Engineer: The target is a bacterial carboxymuconolactone decarboxylase family protein: MSIIKPLDELSDIKTKKLAEFFNETLGFCPNSVLTMQKKPNLAAAFINLNKAVMENNGTLTPEFKRLIAFISSSAAGCRYCQAHTSLAAKRYGSSDERLKAVWDYENSDLFSKKEKIALKFTHLSSINPIQEDDQLRKMLLDEWSENDVIEIIGVIALFGFLNRWNDIMGTKLEDGAIEHSRNYLSDFDWEIGKHH

The starting minibinder is: NEILERQLEIVIALNDFVFKIYRKVTHELHKVANAVPEDEEAAEERRRELEVLTAQAFVLSQILLVLRDEKNFLRREIEASQ

The two are predicted to dock like this:
């Protein structure tokens, strides 16, 4: 159960406008933001950071950014963020096959060499201690532009914040995300657990 | 040089093996940590499982750190020998 219950709805006008972003991403305002809203400046700052990080200015697609976020969240063990990032990837055009294969990306033909390098970098950068090595860094820079690497690291760092927030908070998972997770995350032995 | 490259191959293989074990242990750790125990007996069992899995994950992470540093070292030595 959540340590702090989310608001039923956003009350601050500026935050409401900023939060419209989540209607596209998820189809609803996430409970993490509805909890942050109890500190309106925190909620506004977070939404602006989220939007800036998830903006695409290079060759990363919106779908692939959500797969990066999914790998990062999975490595951190955040069940709430796994559900949200998988749902968002689906909404941004990820196929059912890619969603079901993404945790096992190294053994899948559904991911390019370029994509596998980014996902491996994400996985090894999302555990403690960080396990990415000099060769993986070089491979990443060989395959991805400086701009794209900044975007990749930005997603990893953003979900570091969210993974910790939601795992500590026990944020209640929304019905739409629960339905998605039951359909697409069963092979990951995913359970809602404390996020009821 | 051939000796250094052989040593690197061995360290890479060992790192991959240990990482597979680490993934299994942390998967179970995250599963147990996310569970909501039904009663006090289940809560005590959860605490015991977390203690064991946390210790296993810690030891494996320290081995991975050593292997990462050794890979970096051997790659630098190979470059220097060229």
């Amino acid at each position: 159960m959540s340590i702090i219950k989310p608001l039923d709805e956003l009350s601050d006008i500026k935050t409401k406008k900023l939060a419209e972003f989540f209607n596209e991403t998820l189809g609803f305002c996430p409970n993490s933001v509805l909890t942050m809203q109890k500190k309106p400046n925190l909620a506004a700052a977070f939404i602006n950071l989220n939007k800036a990080v998830m903006e695409n200015n290079g060759t990363l697609t919106p779908e692939f950014k959500r797969l990066i976020a999914f790998i990062s969240s999975s490595a951190a063990g955040c069940r709430y963020c796994q559900a949200h990032t998988s749902l968002a990837a689906k909404r941004y055009g990820s196929s059912d096959e890619r969603l079901k294969a993404v945790w096992d990306y190294e053994n899948s033909d559904l991911f390019s060499k370029k994509e596998k390098i980014a996902l491996k970098f994400t996985h090894l950068s999302s555990i403690n201690p960080i396990q990415e090595d000099d060769q993986l860094r070089k491979m990443l820079l060989d395959e991805w532009s400086e701009n794209d690497v900044i975007e990749i690291i930005g997603v990893i760092a953003l979900f570091g914040f969210l993974n910790r927030w939601n795992d500590i908070m026990g944020t209640k998972l929304e019905d739409g995300a629960i339905e998605h997770s039951r359909n697409y995350l069963s092979d990951f032995d995913w359970e809602i657990g404390k996020h009821h | 040089n051939e000796i250094l490259e052989r040593q690197l191959e061995i360290v890479i293989a060992l790192n991959d093996f240990v990482f597979k074990i680490y993934r299994k242990v942390t998967h179970e750790l995250h599963k147990v940590a996310n569970a909501v125990p039904e009663d006090e007996e289940a809560a005590e069992e959860r605490r015991r499982e977390l203690e064991v899995l946390t210790a296993q994950a810690f030891v494996l992470s320290q081995i991975l750190l050593v292997l990462r540093d050794e890979k970096n070292f051997l790659r630098r030595e190979i470059e220097a020998s060229q």

Analyst: Every structure and every shift in binding discussed here is computed rather than measured.

Engineer: The first candidate is Lys24His/Ala55Lys, on binder helices 1 and 2 respectively, where neither original residue steadily touches the target. Does it lose affinity?

Analyst: Yes, predicted affinity is lost, so the start remains the parent sequence. The candidate cannot be placed reliably on the target, and the contacts don't explain why.

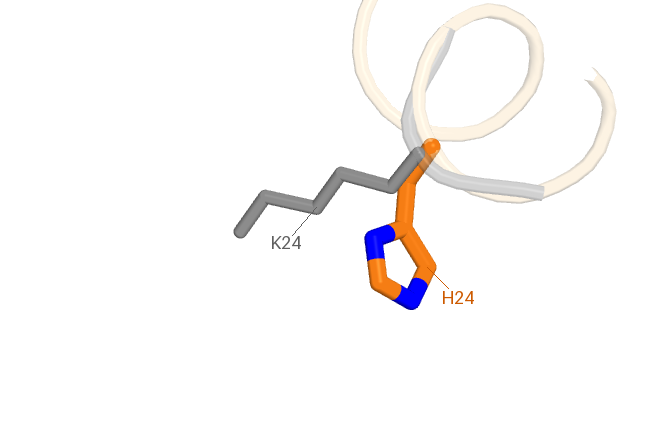
Lys24His, with the old side chain gray and the new orange; target residues, blue in close-ups, are too distant to appear. Here and below, any dashes link polar atoms that lie close in one sampled model; the text goes by what most predictions agree on, which may be fewer bonds.

Engineer: Binder His30, on helix 1, rests against target Gly77, while Asn72, on helix 2, touches target Asp134 and hydrogen-bonds to its backbone. Gain, loss or no change from His30Val/Asn72Tyr?

Analyst: A predicted loss, with no dependable placement. Valine may be too short or tyrosine too bulky, but their effects can't be separated here.

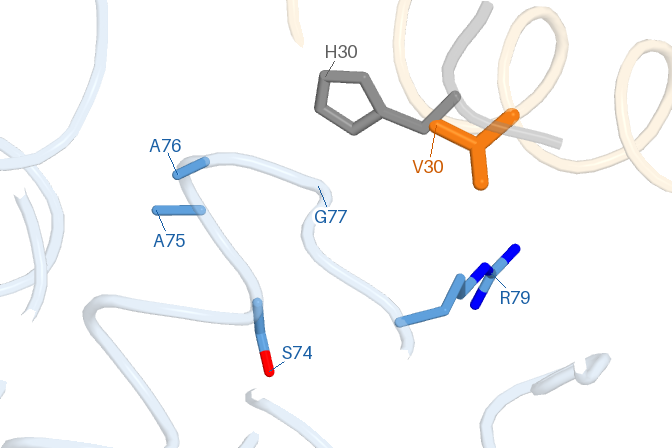
His30Val beside target Ala76, Gly77 and Arg79.

Engineer: On binder helix 2, Ser61 grazes target Asn128, Pro129 and Gln131, and Leu64 grazes that same glutamine. What's the effect of Ser61Val/Leu64Ser on binding?

Analyst: Negative, as modelled, and the bound arrangement becomes uncertain. Such faint contacts explain little, though trading leucine for serine could destabilize the helix.

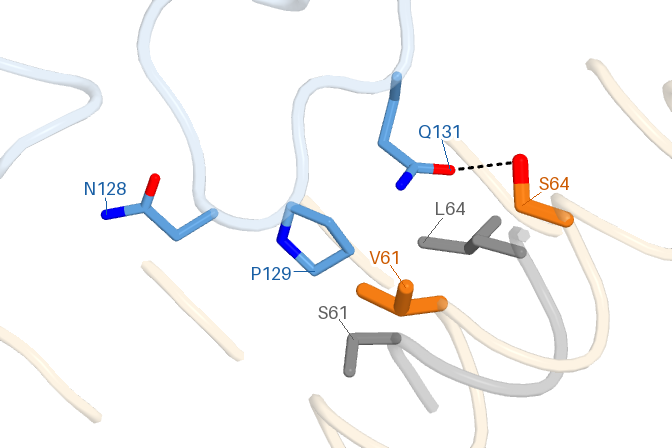
Ser61Val/Leu64Ser beside target Asn128, Pro129 and Gln131.

Engineer: Binder Leu65, on helix 2, lies against target Pro129. Where does Leu65Phe stand relative to the parent sequence?

Analyst: About level in predicted binding, so leucine stays. Phenylalanine meets the same proline, suggesting that either hydrophobic side chain serves and extra bulk adds little.

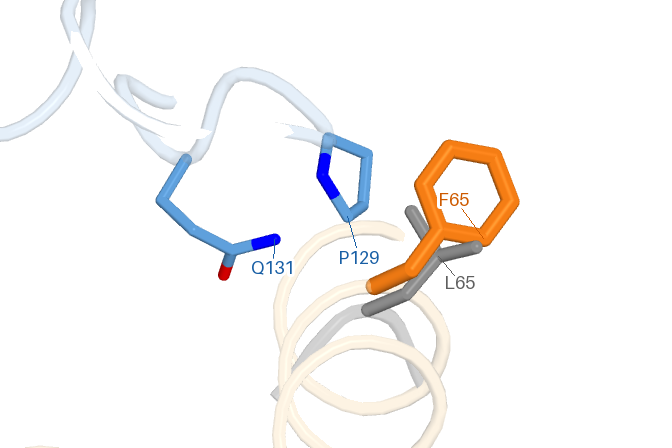
Leu65Phe beside target Pro129 and Gln131.

Engineer: Binder Ile12, on helix 1, has no steady contact. Arg75, on helix 2, forms a salt bridge with target Asp133 and leans on Gln135. Does Ile12Thr/Arg75Phe strengthen, weaken or preserve binding?

Analyst: Strengthens, by this prediction, and both changes enter the parent sequence. Thr12 only brushes target Gln135, while Phe75 lies across target Asp134, Gln135 and Lys138. The ring may cover the carbon portions of these polar residues well enough to outweigh the lost salt bridge, although the pair shares the credit.

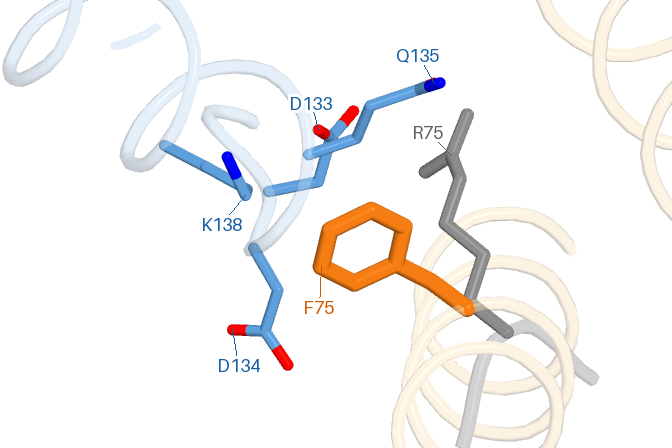
Arg75Phe beside target Asp133, Asp134, Gln135 and Lys138.

Engineer: On binder helix 1, Asn15 just reaches target Asp133, and His27 sits against target Phe188. Does Asn15Lys/His27Met lose affinity?

Analyst: No, it is predicted to gain affinity, and both changes carry forward. Lys15 forms a salt bridge with target Asp133 and a hydrogen bond to the Gln131 backbone, as suits a long, positive side chain. Met27 touches target Trp103 and Phe188. This comparison alone can't say which change helps.

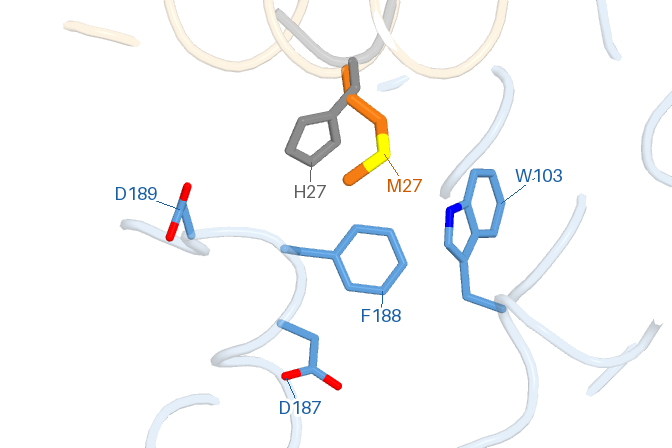
His27Met beside target Trp103 and Phe188.

Engineer: Binder Arg68, on helix 2, hydrogen-bonds to the backbone of target Ile130 and lies along Gln131 and Asp133. Binder Phe75 covers target Asp134, Gln135 and Lys138. Gain, loss or no change from Arg68Thr/Phe75Arg?

Analyst: A large predicted loss. Thr68 hydrogen-bonds to target Gln131 and touches Asp133, and binder Leu65 gains a backbone hydrogen bond to that glutamine. Arg75 retains only target Gln135. The new bonds apparently can't make up for the lost reach and packing.

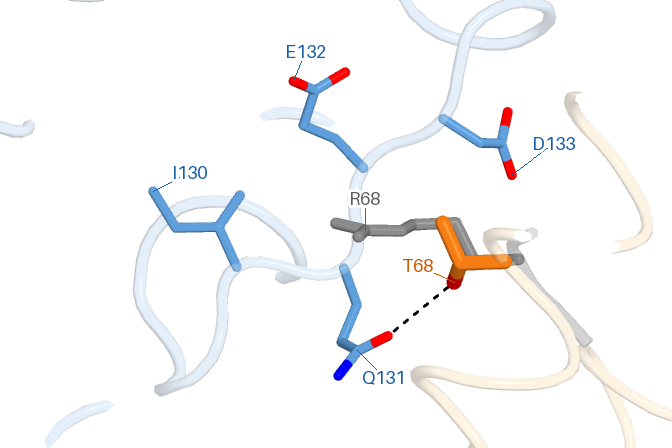
Arg68Thr beside target Ile130, Gln131 and Asp133.

Engineer: Binder Phe19, on helix 1, nestles against target His123 and Leu124. What's the effect of Phe19Ala?

Analyst: Strongly negative, in the prediction. Ala19 makes no lasting contact, though binder Tyr22 gains a hydrogen bond to the target's Asn128 backbone and binder Ser61 settles against target Pro129. A methyl group is probably too small to cover the patch of target helix that the ring buries.

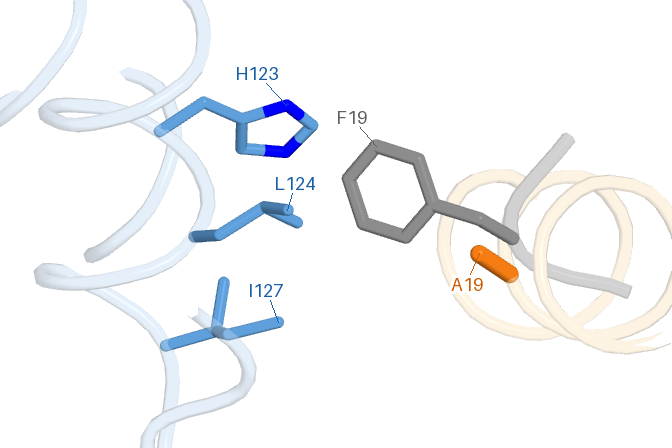
Phe19Ala beside target His123, Leu124 and Ile127.

Engineer: On binder helix 1, Thr26 has no steady partner, while Asn34 touches target Arg79 and hydrogen-bonds to the Glu191 backbone. Where does Thr26Ser/Asn34Gln stand?

Analyst: Far behind the parent sequence in predicted binding. Ser26 still lacks a partner. Gln34 touches target Arg79, Gly193 and Lys194 and bonds to the Lys194 backbone instead, while binder Val36 loses target Gly193. The longer amide may fit this loop poorly, though serine could also weaken the helix.

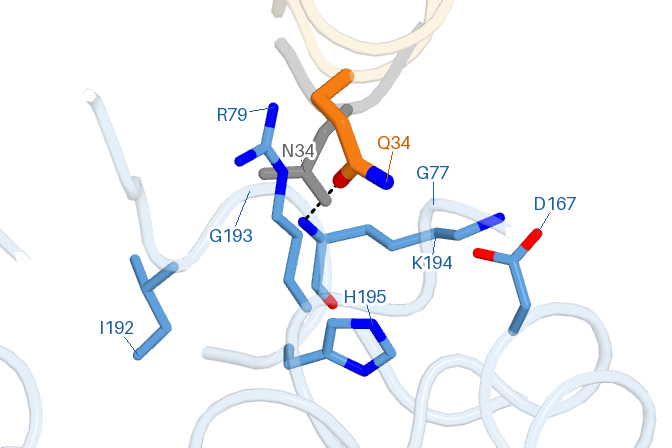
Asn34Gln beside target Arg79, Gly193 and Lys194.

Engineer: Binder Arg68 bonds to the target's Ile130 backbone and contacts Gln131 and Asp133. What's your best estimate for Arg68Glu: does it strengthen, weaken or preserve binding?

Analyst: Weakens it greatly, by this computed estimate, leaving no trustworthy bound structure. Glutamate cannot donate a hydrogen bond to a backbone carbonyl, and target Asp133 probably repels it.

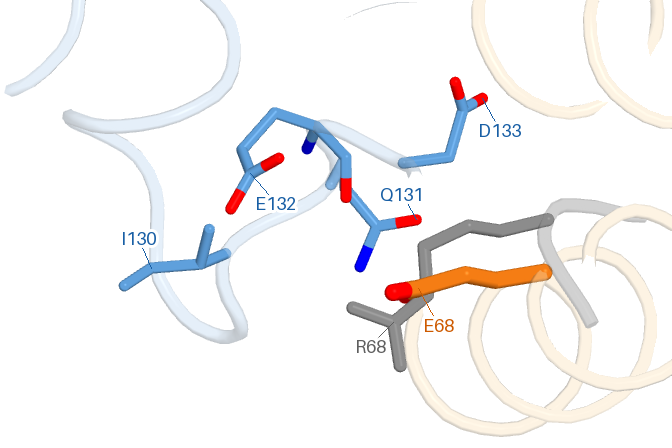
Arg68Glu beside target Ile130, Gln131, Glu132 and Asp133.

Engineer: Binder Lys15 pairs with target Asp133 and bonds to the backbone of Gln131, a residue that binder Leu65 now just grazes. Does Lys15Asn/Leu65Gln lose affinity?

Analyst: Yes, much of the predicted affinity is lost. Asn15 hardly reaches target Asp133, and Gln65 only skims target Pro129 and Gln131. Losing lysine's interactions is a plausible cause, but the polar replacement for leucine may contribute.

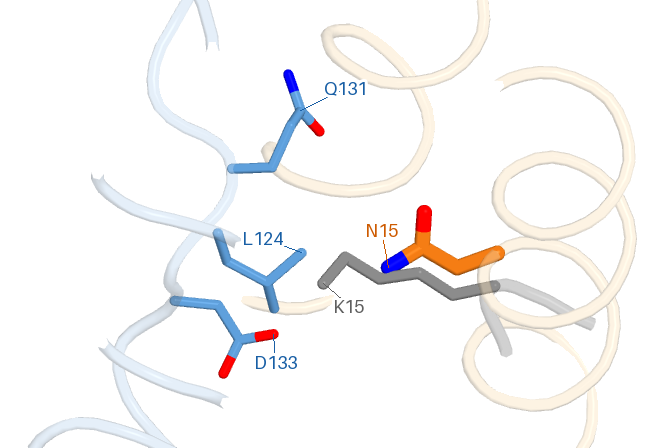
Lys15Asn beside target Leu124, Gln131 and Asp133.

Engineer: Binder Met27 rests on target Trp103 and Phe188. Gain, loss or no change from Met27His?

Analyst: A predicted gain, so histidine returns to the parent sequence. It touches target Phe188 and now hydrogen-bonds to its backbone, which methionine's side chain cannot readily do. That may explain the preference, and it points to Lys15 as the source of the earlier gain from Asn15Lys/His27Met.

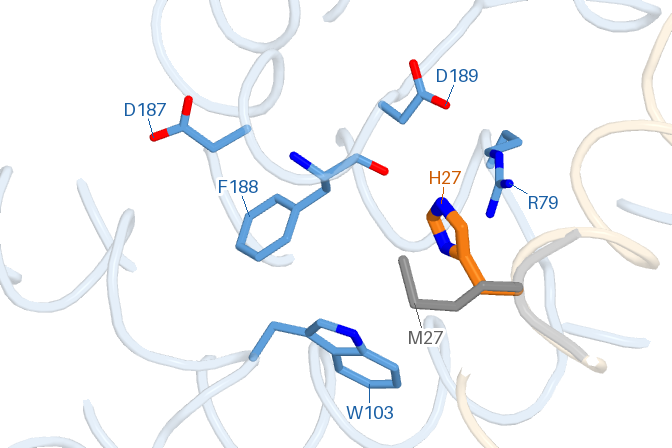
Met27His beside target Trp103 and Phe188.

Engineer: Binder Ser61 skims target Pro129 and Gln131. Binder Arg68 now touches target Gln131 and bonds to the Glu132 backbone, near the similarly charged Arg137. What's the effect of Ser61Gly/Arg68Asn?

Analyst: Strongly negative, as computed. Gly61 keeps the faint contacts, and binder Phe19 picks up target Ile127. Asn68 keeps the backbone bond but no longer lies against target Gln131. Lost packing, a helix loosened by glycine, or both could outweigh any relief from charge repulsion.

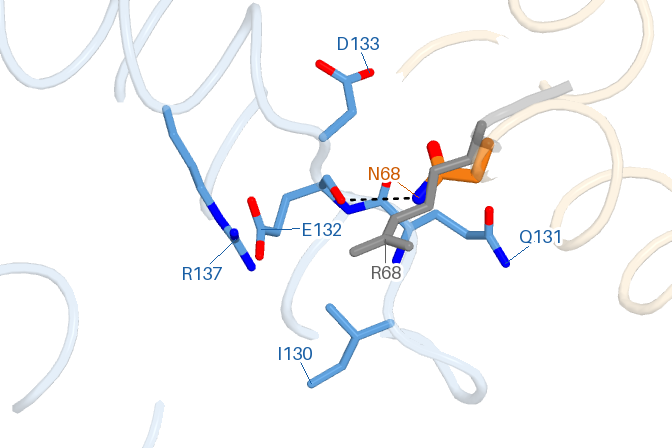
Arg68Asn beside target Gln131, Glu132 and Arg137.

Engineer: Binder Asn34 touches target Arg79 and now bonds to the backbones of Glu191, Ile192 and Lys194. Arg76, on binder helix 2, forms a salt bridge with target Asp134. Where does Asn34Gln/Arg76Asn stand?

Analyst: Far behind the parent sequence in modelled binding. Gln34 keeps only target Arg79, and Asn76 replaces the salt bridge with a hydrogen bond. Binder His27 also loses its bond to target Phe188, and binder Val36 leaves target Lys194. Glutamine again seems to disturb the loop contacts, but neither candidate containing it isolates its effect.

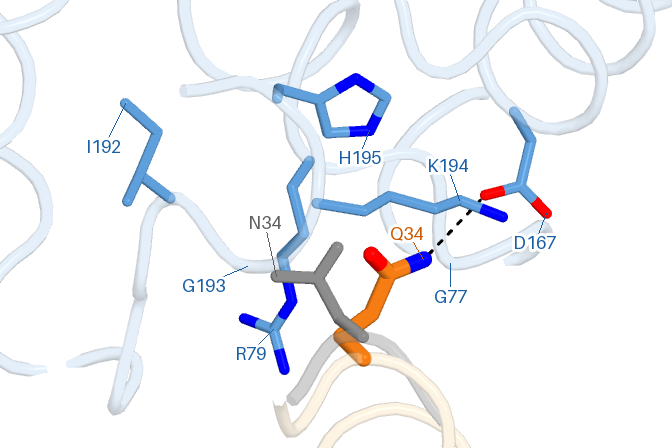
Asn34Gln beside target Arg79, Ile192 and Lys194.

Engineer: Binder Lys31, on helix 1, forms a salt bridge with target Asp189, and binder Phe75 covers target Asp134, Gln135 and Lys138. Does Lys31Tyr/Phe75Asn strengthen, weaken or preserve binding?

Analyst: Weakens it sharply, by this prediction, and where the binder sits becomes unclear. Removing a charge pair and a broad packing surface together probably loosens separate parts of the interface.

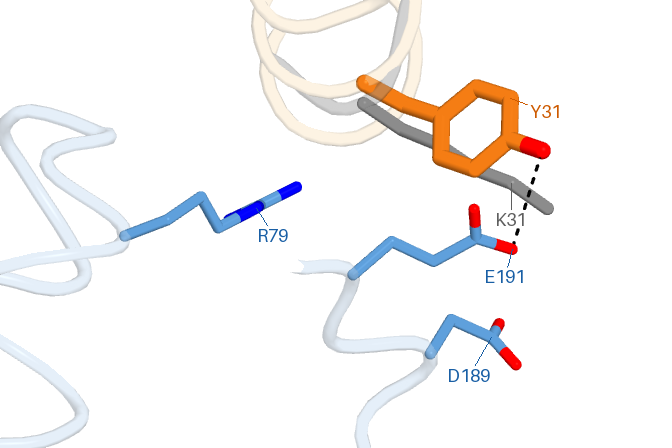
Lys31Tyr beside target Arg79, Asp189 and Glu191.

Engineer: Binder Asn72 sits against target Asp134 and bonds to its backbone. Does Asn72Tyr alone lose affinity?

Analyst: Yes, predicted affinity falls steeply, and no reliable complex emerges. The small amide likely fits close to the target backbone, where a large ring cannot reproduce its hydrogen bond.

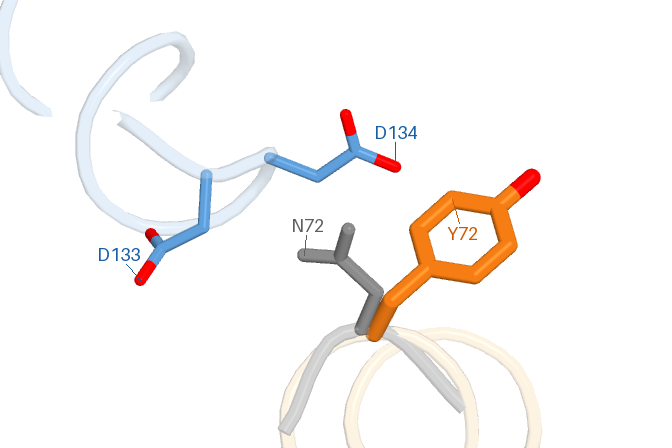
Asn72Tyr beside target Asp133 and Asp134.

Engineer: Binder His30 touches target Gly77, and binder Asn72 has that bond to target Asp134. Gain, loss or no change from His30Thr/Asn72His?

Analyst: A large predicted loss, with the placement too uncertain to assign contacts. This fits rings being unwelcome at position 72, though shortening residue 30 may also cost something.

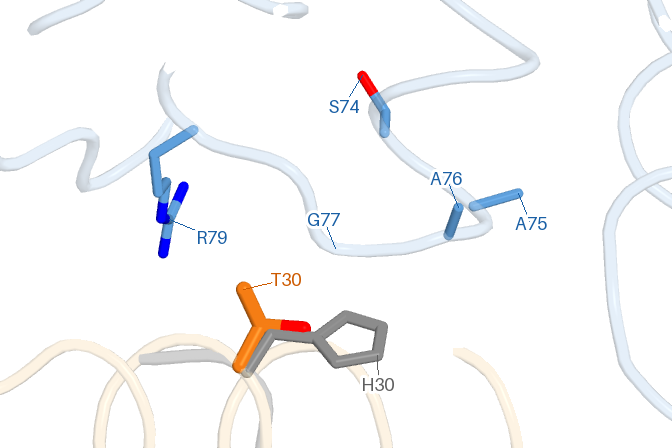
His30Thr beside target Ala76, Gly77 and Arg79.

Engineer: Binder Phe75 spans target Asp134, Gln135 and Lys138. What's the effect of Phe75Ala?

Analyst: Strongly negative, as modelled. Ala75 has no steady hold on the target, and a new contact between binder Arg68 and target Glu132 doesn't compensate. This single change supports the inference that the ring's packing matters.

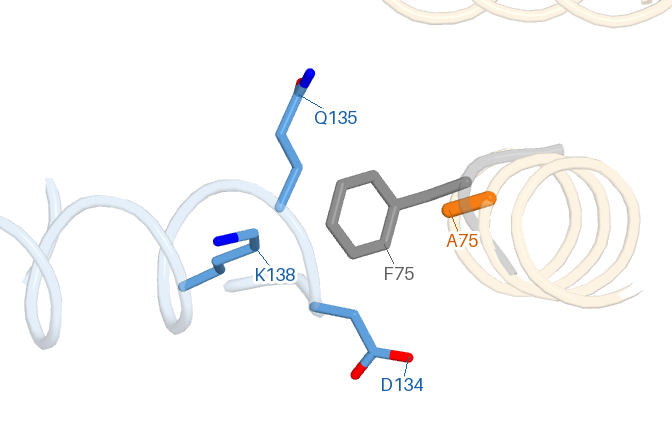
Phe75Ala beside target Asp134, Gln135 and Lys138.

Engineer: Which candidate ranks best overall?

Analyst: Ile12Thr/Asn15Lys/Arg75Phe, which has a confidently modelled interface and is predicted to bind far better than the start: NEILERQLEIVTALKDFVFKIYRKVTHELHKVANAVPEDEEAAEERRRELEVLTAQAFVLSQILLVLRDEKNFLFREIEASQ

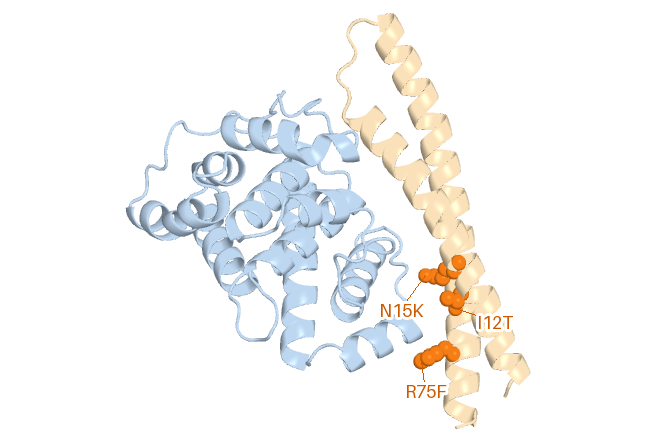
The whole final complex, target pale blue and binder pale orange, with side chains that differ from the start as orange spheres.

Engineer: What does this target want from a binder?

Analyst: The predictions favor aromatic packing surrounded by well-placed polar groups. Binder Phe19 covers target His123 and Leu124, and binder Phe75 covers target Asp134, Gln135 and Lys138. Long, positive side chains suit the acidic surface: binder Lys15 and Lys71 pair with target Asp133, binder Arg76 with target Asp134, and binder Lys31 with target Asp189, though the last three binder residues are never changed alone. Binder Arg68 reaches the target loop around Gln131.

They also favor compact hydrogen-bonding side chains against the target's backbone: binder His27, Asn72 and, less certainly, Asn34. Binder position 65 accepts leucine or phenylalanine. The clearest things to avoid are alanine at 19 or 75, a negative charge at 68, a bulky ring at 72 and methionine in place of His27. Shortening residue 30 or 68 and lengthening residue 34 also look unfavorable, though that evidence comes only from paired changes.